# Nanobody edits against the bacterial cell shape protein CcmA

CcmA target sequence: MKLGARHPEVETVNPNDRMEGKGIQIGGSVGLAQDGVLRAEVKGDVRSSCKLVISKGSVVSGVVQARDIRLEGEVEGGVEGSGQVWLVAGSRLRSRCVAASLRIEPGADFSGEIRVGE

Starting nanobody sequence: QVQLVETGGGLVQAGGSLRLSCAASGSTSSIYSMGWFRQAPGKEREFVATIRWSDGSTYYADSVKGRFTISRDNGKNMVYLQMHSLKPEDTAIYYCAALVAIRGPSPSFKQYWGQGTQVTVSS

This is the structural model for those sequences.
């Protein structure tokens, strides 16, 4: 099961664009039981027991918790991976990063609390 | 391998000031950031402040903003925590931490910790 918008909002930046993932806003927390890709703005936390990709353009206001996290977008509350956290170029995280292992690409904008390997 | 040694802890009255120092030694050419954490008895270790090595940008926990200043000494791999307006709630063991890039086929980072220095703020 993929992380999805529960109530796709009608939002268009371009009249020709379909709303799949663009402009979708989710209030509250979201949970996933399998690997997933988030393409949305979430006003809450995101939890997964598996691998989670926070895609480019996505914004999570709360905490993202998963086994492995690939961050391409923005997280405001923090990122907590029980395995690997990968901060991809262009991503933004200015809060907390907890990971068993951490990768930071050049061009990722990270500043904040770090706990790695614990 | 990176070793971190904290100094400057001690006993100080509320409202007072104290400066902590942390020296990093060993394989220090790949430090990404250095910072401070603290742990009061019976509590989890909490973040205090960090400074990013590439551009000197700083980040503070809300509880210390305006009272604590983190800084670094260029060329000596030293980081400092200047603490002003100390409160009894600041009483803790203060730990220096460093995040260091580990060279290899897959870039990764490892975090190193000092042994800590006690700060006690009396009323």
């Amino acid at each position: 099961m993929k992380l999805g918008a529960r109530h796709p909002e009608v939002e268009t930046v371009n009249p020709n664009d379909r709303m799949e993932g663009k402009g979708i806003q989710i209030g509250g927390s979201v949970g996933l039981a399998q690997d997933g890709v988030l393409r949305a703005e979430v006003k809450g936390d995101v939890r997964s027991s598996c691998k989670l990709v926070i895609s480019k353009g996505s914004v999570v206001s709360g905490v993202v918790q998963a086994r492995d996290i690939r961050l391409e977008g923005e997280v405001e509350g923090g990122v907590e991976g029980s395995g690997q956290v990968w901060l991809v170029a262009g991503s933004r995280l200015r809060s907390r990063c907890v990971a068993a292992s951490l990768r930071i690409e050049p061009g990722a904008d990270f500043s904040g609390e770090i706990r790695v390997g614990e | 391998q990176v070793q971190l040694v904290e100094t400057g802890g001690g006993l100080v009255q509320a409202g007072g000031s104290l400066r902590l120092s942390c020296a990093a030694s060993g394989s220090t050419s790949s430090i990404y950031s250095m910072g401070w954490f603290r742990q009061a008895p019976g509590k989890e270790r909490e973040f205090v402040a960090t400074i990013r090595w590439s551009d000197g940008s700083t980040y503070y926990a809300d509880s210390v903003k305006g009272r604590f200043t983190i800084s670094r000494d260029n060329g000596k791999n030293m980081v400092y925590l200047q603490m002003h307006s100390l409160k009894p709630e600041d009483t803790a063991i203060y730990y220096c931490a460093a995040l260091v890039a580990i060279r290899g086929p897959s870039p990764s980072f490892k975090q190193y910790w000092g042994q800590g220095t006690q700060v006690t703020v009396s009323s």

The site comprised two target strands, S101–I104 and E113–V116, the loop between them, and nearby R94 and S95. Structures and binding changes were all computed, not measured in the lab. Numbering is sequential along each chain and follows no antibody scheme.

Initially, the binder's Y32, L99 and F109 covered the target's hydrophobic L102, I104, F110 and I114. CDR2 lay along target D109–G112, while the framework met target E113 and R115. Each candidate was built on the running best and compared with it.

## L99F

In this binder, L99F reduced predicted binding and was dropped. The CDR3 leucine had rested against target I114, and with phenylalanine the complex could not be modelled reliably. Both residues are hydrophobic, so the larger, rigid ring may have been a poor fit.

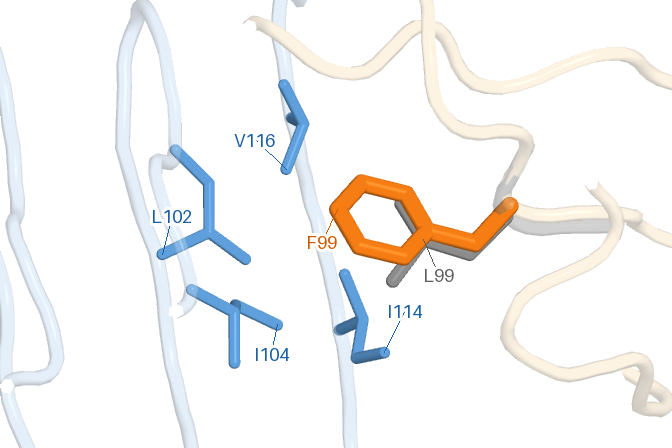
L99F beside target L102, I104, I114 and V116, with the old side chain gray, the new one orange and target residues blue. Dashes in these pictures mark polar contacts in a single prediction; a bond that most other predictions lack is treated as absent in the text.

## S57D

The prediction placed S57D above the running best, and it was kept. Serine at this CDR2 position had only grazed target S111. Aspartate hydrogen-bonded to that residue and formed a salt bridge with target R94. The negative charge plausibly also eased repulsion between that arginine and the binder's R52.

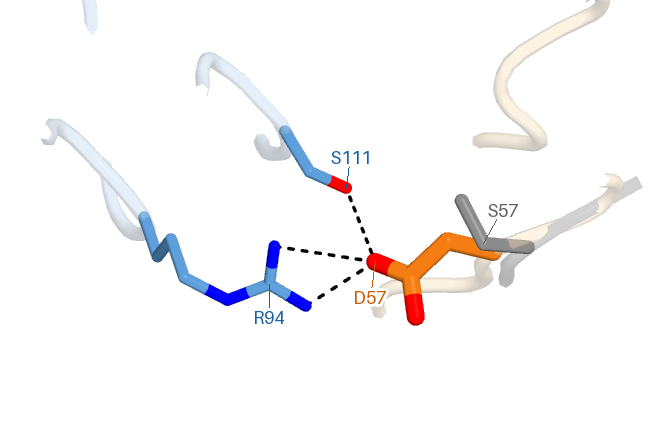
S57D with target R94 and S111.

## A101R

The A101R variant was predicted to be the stronger binder and became the running best. Neither alanine nor arginine at this CDR3 position held a lasting contact with the target, so the contacts did not explain the gain.

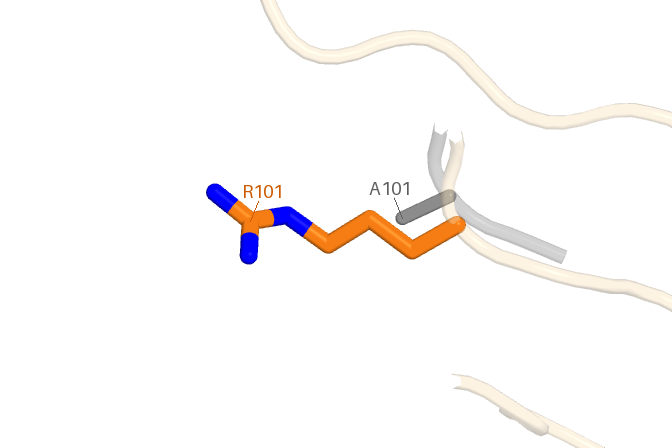
A101R, with no target residue near enough to draw.

## Y59H

Y59H left a much weaker binder in the prediction and was discarded. The CDR2 tyrosine had by now spread across target R94, S95 and G112, whereas histidine reached only G112. The smaller, more polar ring probably covered this surface less well.

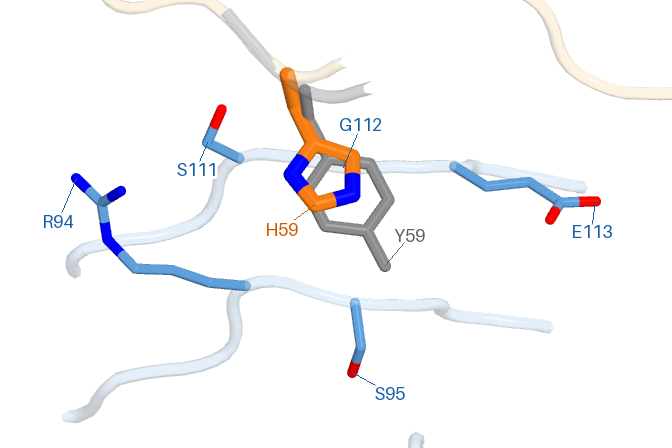
Y59H near target R94, S95 and G112.

## Y32L

With Y32L, binding was expected to be severely compromised, so tyrosine stayed. In CDR1, its ring had lain against target I104 and F110, and it had hydrogen-bonded to the F110 backbone. The leucine candidate had no dependable placement. Leucine lacks both the flat ring and the hydroxyl, and either loss could have mattered.

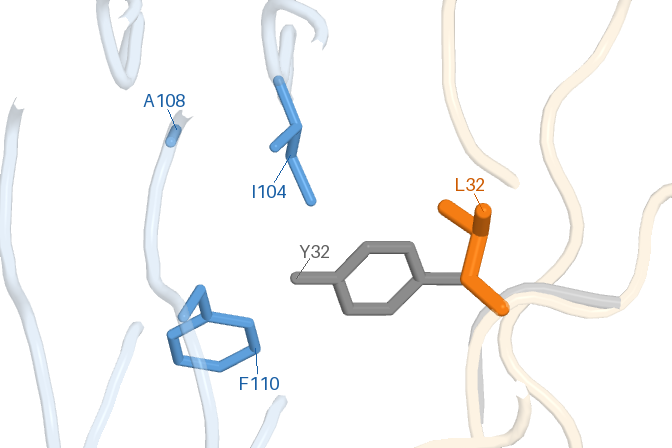
Y32L laid onto the earlier pose, beside target I104, A108 and F110.

## Y59F and Q111A

Y59F and Q111A were made together. The computed outcome was a steep decline, with no reliable complex, and neither was kept. Binder Y59 had touched target R94, S95 and G112, while Q111 in CDR3 had leaned on target I114 and hydrogen-bonded to the backbone of I114 and V116. Both edits removed polar groups, and their costs could not be separated.

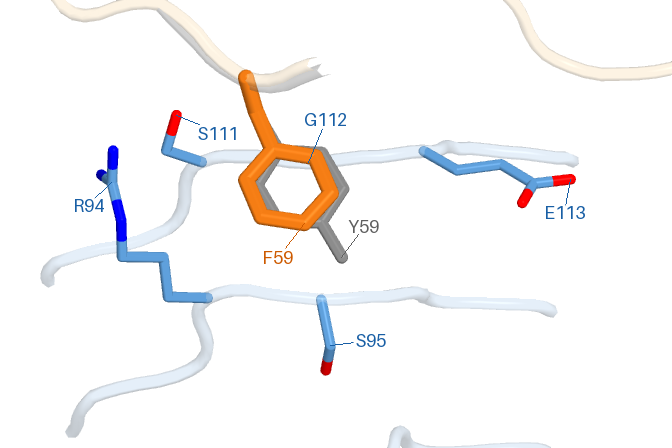
Y59F laid onto the earlier pose, near target R94, S95 and G112.

## Y59D

In this binder, Y59D sharply reduced predicted binding and was rejected. Tyrosine's contacts with target R94, S95 and G112 gave way to an uncertain pose. Although an acid at binder position 57 had paired with target R94, charge at position 59 apparently could not replace a broad ring.

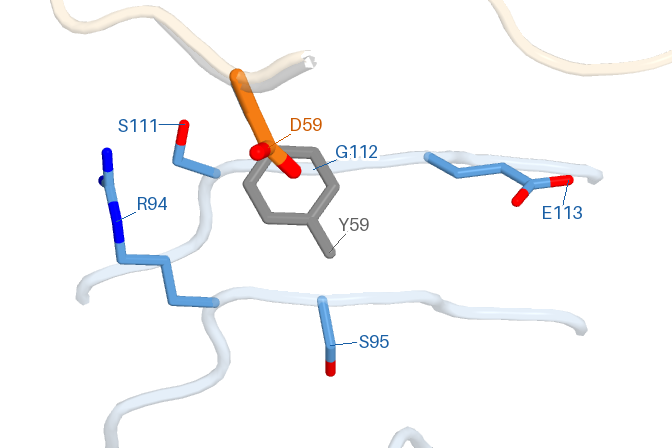
Y59D laid onto the earlier pose, near target R94, S95 and G112.

## D57Q and F109Y

The prediction put D57Q with F109Y above the running best, and both were carried forward. Glutamine still touched target S111 but gave up the hydrogen bond to it and the salt bridge to target R94. In CDR3, tyrosine retained phenylalanine's backbone hydrogen bond with target L102, while its packing narrowed from target L102, R103 and I104 to I104 alone.

Elsewhere, binder S106 gained a hydrogen bond to target R103, and binder F47 lost touch with target G112. A better-seated CDR3 may have outweighed the lost salt bridge, but neither edit was tested alone.

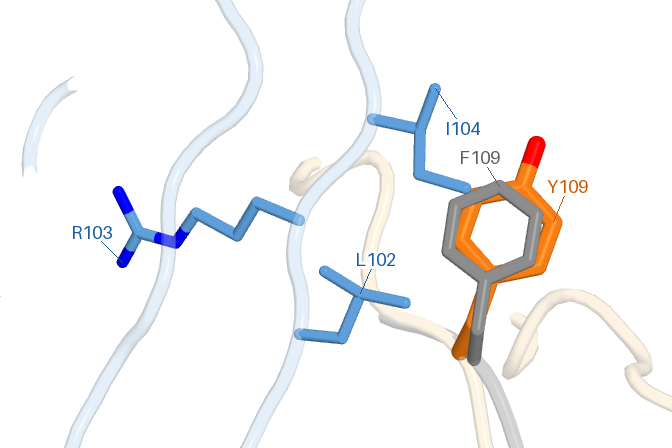
F109Y with target L102, R103 and I104.

## R52E and T58V

The variant carrying R52E and T58V was modelled as by far the weaker binder and was set aside. In CDR2, R52 had formed a salt bridge with target D109 and a hydrogen bond to the target F110 backbone, while T58 had only brushed target S111. No trustworthy pose remained. A glutamate facing target D109 would probably be repelled, whatever it gained near target R94.

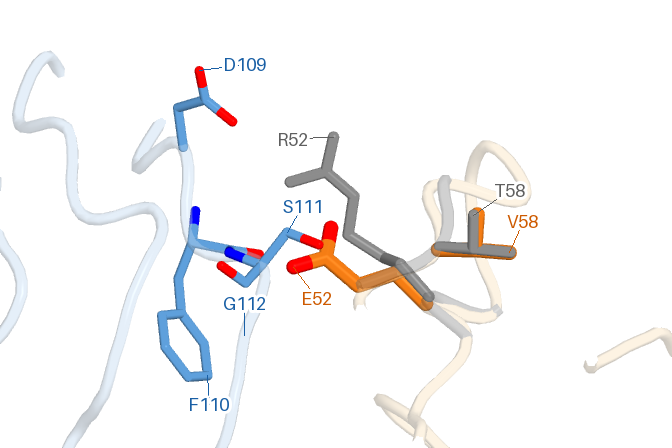
R52E and T58V laid onto the earlier pose, along target D109–G112.

## P107T and S108R

P107T with S108R left predicted binding much weaker, and both were dropped. The CDR3 proline had nestled against target I104 and shared a backbone hydrogen bond with it, while S108 had skimmed target L102 and R103. Neither replacement held a steady contact, the pose shifted, and binder S106 lost its hydrogen bond to target R103. Proline's rigidity may have shaped the loop, though the new arginine could also have been repelled by target R103.

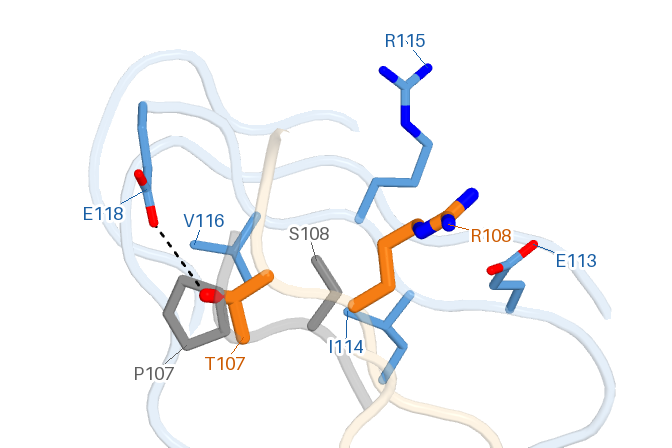
P107T and S108R, with the old binder laid onto the new pose, near target E113–V116 and E118.

## Q57D and S108E

With Q57D and S108E, binding was expected to improve, and this candidate became the running best. Where glutamine had merely touched target S111, aspartate restored the hydrogen bond and the salt bridge to target R94. Binder position 108 stayed peripheral, its glutamate just reaching target S101, L102 and R103. The restored bonds fitted the earlier S57D result, but attraction between the glutamate and target R103 may also have contributed.

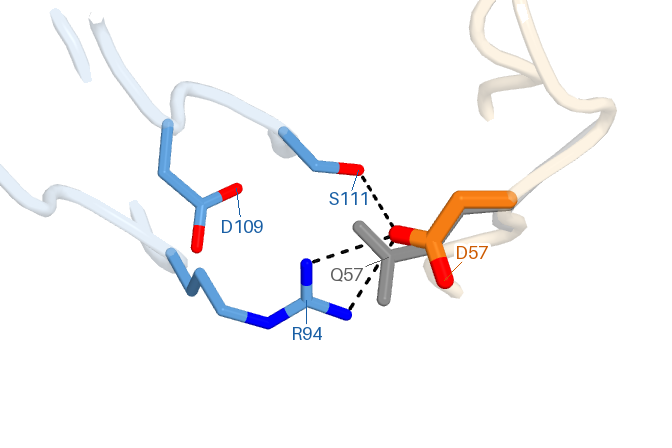
Q57D with target R94, D109 and S111.

## Q111P

The edit Q111P was made in CDR3. The computed outcome was a decline, so glutamine stayed. It had contacted target I114 and hydrogen-bonded to the backbone of I114 and V116. Proline, which cannot donate a hydrogen bond, only rested against V116, and binder F37 lost contact with target R115. The missing bonds were a likely cause.

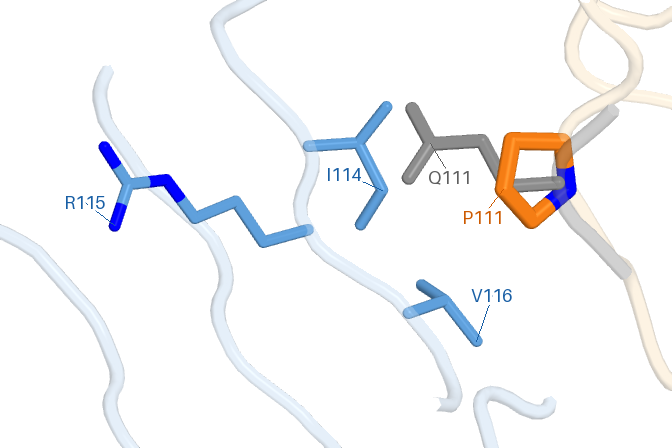
Q111P with target I114, R115 and V116.

## T50K

In this binder, T50K greatly reduced predicted binding and was not kept. The CDR2 threonine had sat against target G112, and the lysine candidate could not be placed with confidence. Glycine allows a very close approach, which probably left no room for a long, charged side chain.

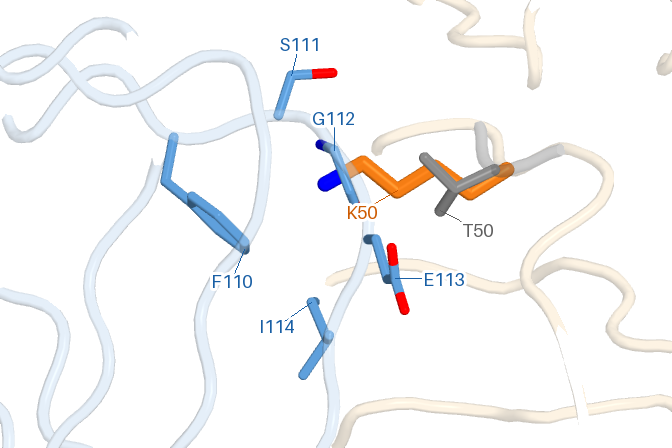
T50K laid onto the earlier pose, along target F110–I114.

## L99W and Y109D

The prediction placed L99W with Y109D far below the running best, which stood. Binder L99 had contacted target L102 and I114, while Y109 had touched target I104 and paired with the target L102 backbone. The new pose was uncertain. Tryptophan may have crowded the site, as suspected for L99F, and aspartate would have brought charge to a hydrophobic patch.

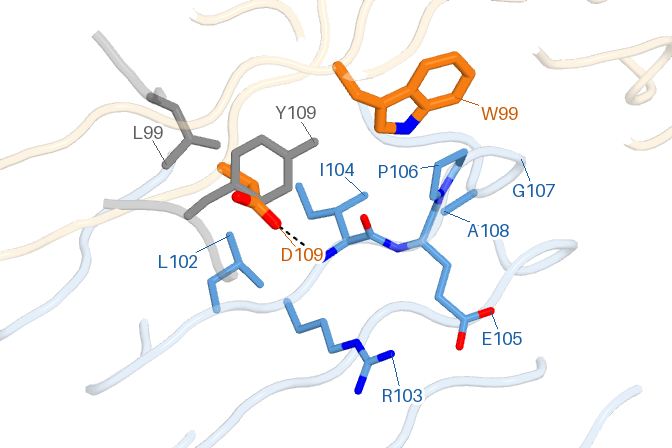
Y109D and L99W with target L102–A108.

## S106R and Y109T

The variant with S106R and Y109T was predicted to be much the weaker binder and was discarded. Binder S106 had lain against target R103, and Y109 had engaged target L102 and I104. No convincing complex emerged after the edits. Repulsion between arginines, loss of the aromatic ring, or both could have been responsible.

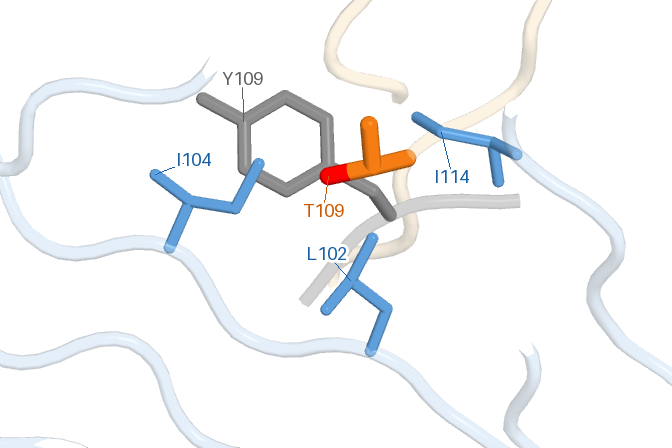
Y109T with target L102, I104 and I114.

## T58V

T58V left predicted binding about the same and was not adopted. Neither threonine nor the similarly sized valine kept a steady target contact. This pointed to R52E as the main liability in their earlier pairing, although the running best had changed since then.

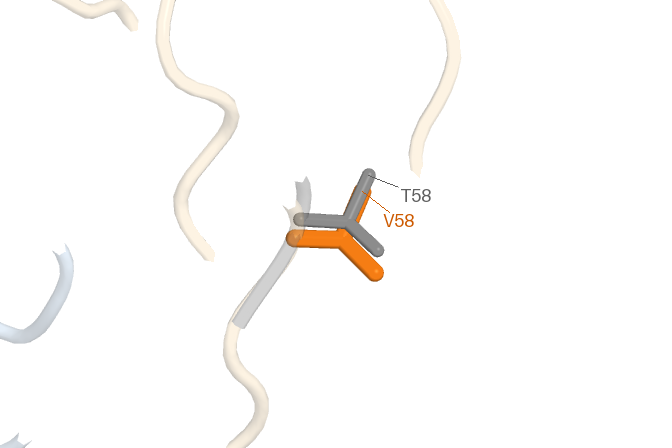
T58V, with no target residue near enough to draw.

## Y109W

With Y109W, binding was expected to be badly compromised, so tyrosine remained. Tryptophan kept the backbone hydrogen bond with target L102 and extended its packing from target I104 to L102 and R103 as well. However, binder P107 lost its backbone hydrogen bond with target I104 and its contacts with I104 and E105. The larger ring appeared to gain surface by displacing its neighbour.

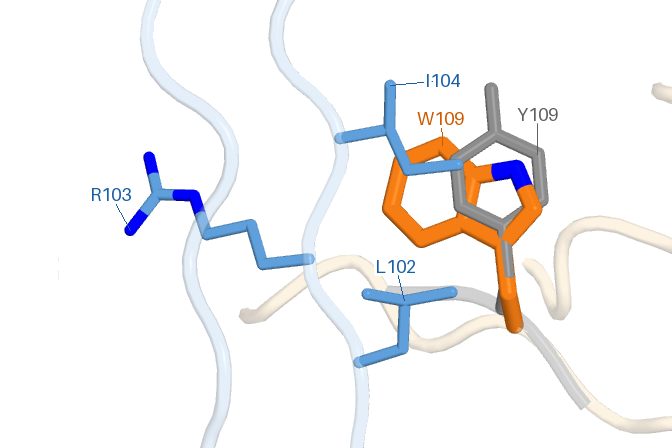
Y109W with target L102, R103 and I104.

## T50Q and D57K

T50Q and D57K were made together in CDR2. The computed outcome was a large decline, without a credible pose, and both were rejected. Binder T50 had fitted against target G112, and D57 had bonded to target R94 and S111. Glutamine may have been too long for its space, while lysine would have set a positive charge against target R94.

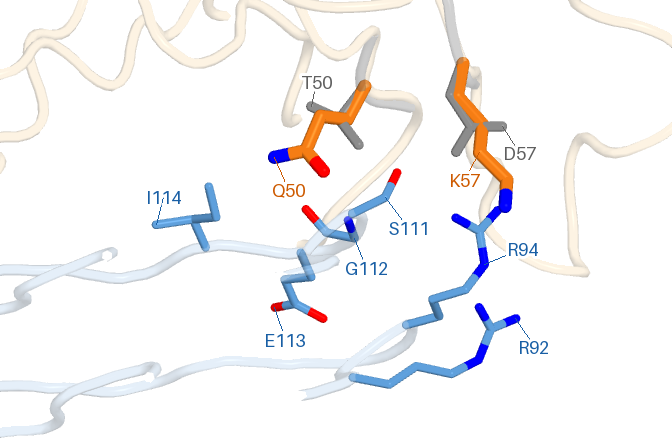
D57K and T50Q laid onto the earlier pose, near target R92, R94, S111 and G112.

## The design with S57D, A101R, S108E and F109Y

Overall best sequence: QVQLVETGGGLVQAGGSLRLSCAASGSTSSIYSMGWFRQAPGKEREFVATIRWSDGDTYYADSVKGRFTISRDNGKNMVYLQMHSLKPEDTAIYYCAALVRIRGPSPEYKQYWGQGTQVTVSS

This design was predicted to bind far better than the start, and its interface was modelled with confidence.

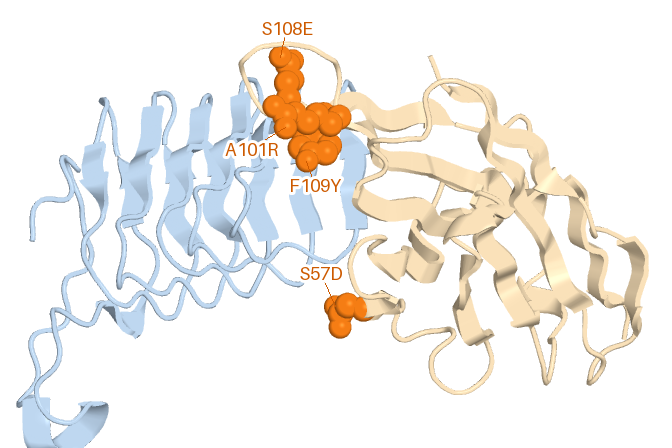
The final complex, with the target pale blue, the binder pale orange, and the S57D, A101R, S108E and F109Y side chains as orange spheres.

## What CcmA wants from a binder

Over the target's hydrophobic patch, the predictions favored closely fitted binder side chains: tyrosine at 32, leucine at 99 and a single aromatic ring at 109, tyrosine in the best design. Extra bulk at 99 or 109 fared poorly. They also favored hydrogen bonds to the target backbone, supplied by the side chains of binder Y32, R52 and Q111 and the backbones of P107 and Y109. Framework F37, R45 and F47 made contacts but were never varied.

In CDR2, the predictions favored complementary charges, with binder R52 facing target D109 and binder D57 facing target R94, alongside a compact threonine at 50 and tyrosine at 59. Binder position 58 tolerated valine, R101 helped for no evident reason, and E108 was never tested alone. They argued against long side chains at 50, smaller ones at 32 or 59, proline at 111, like charges opposite target R94, R103 or D109, and edits that pull binder P107 away from target I104.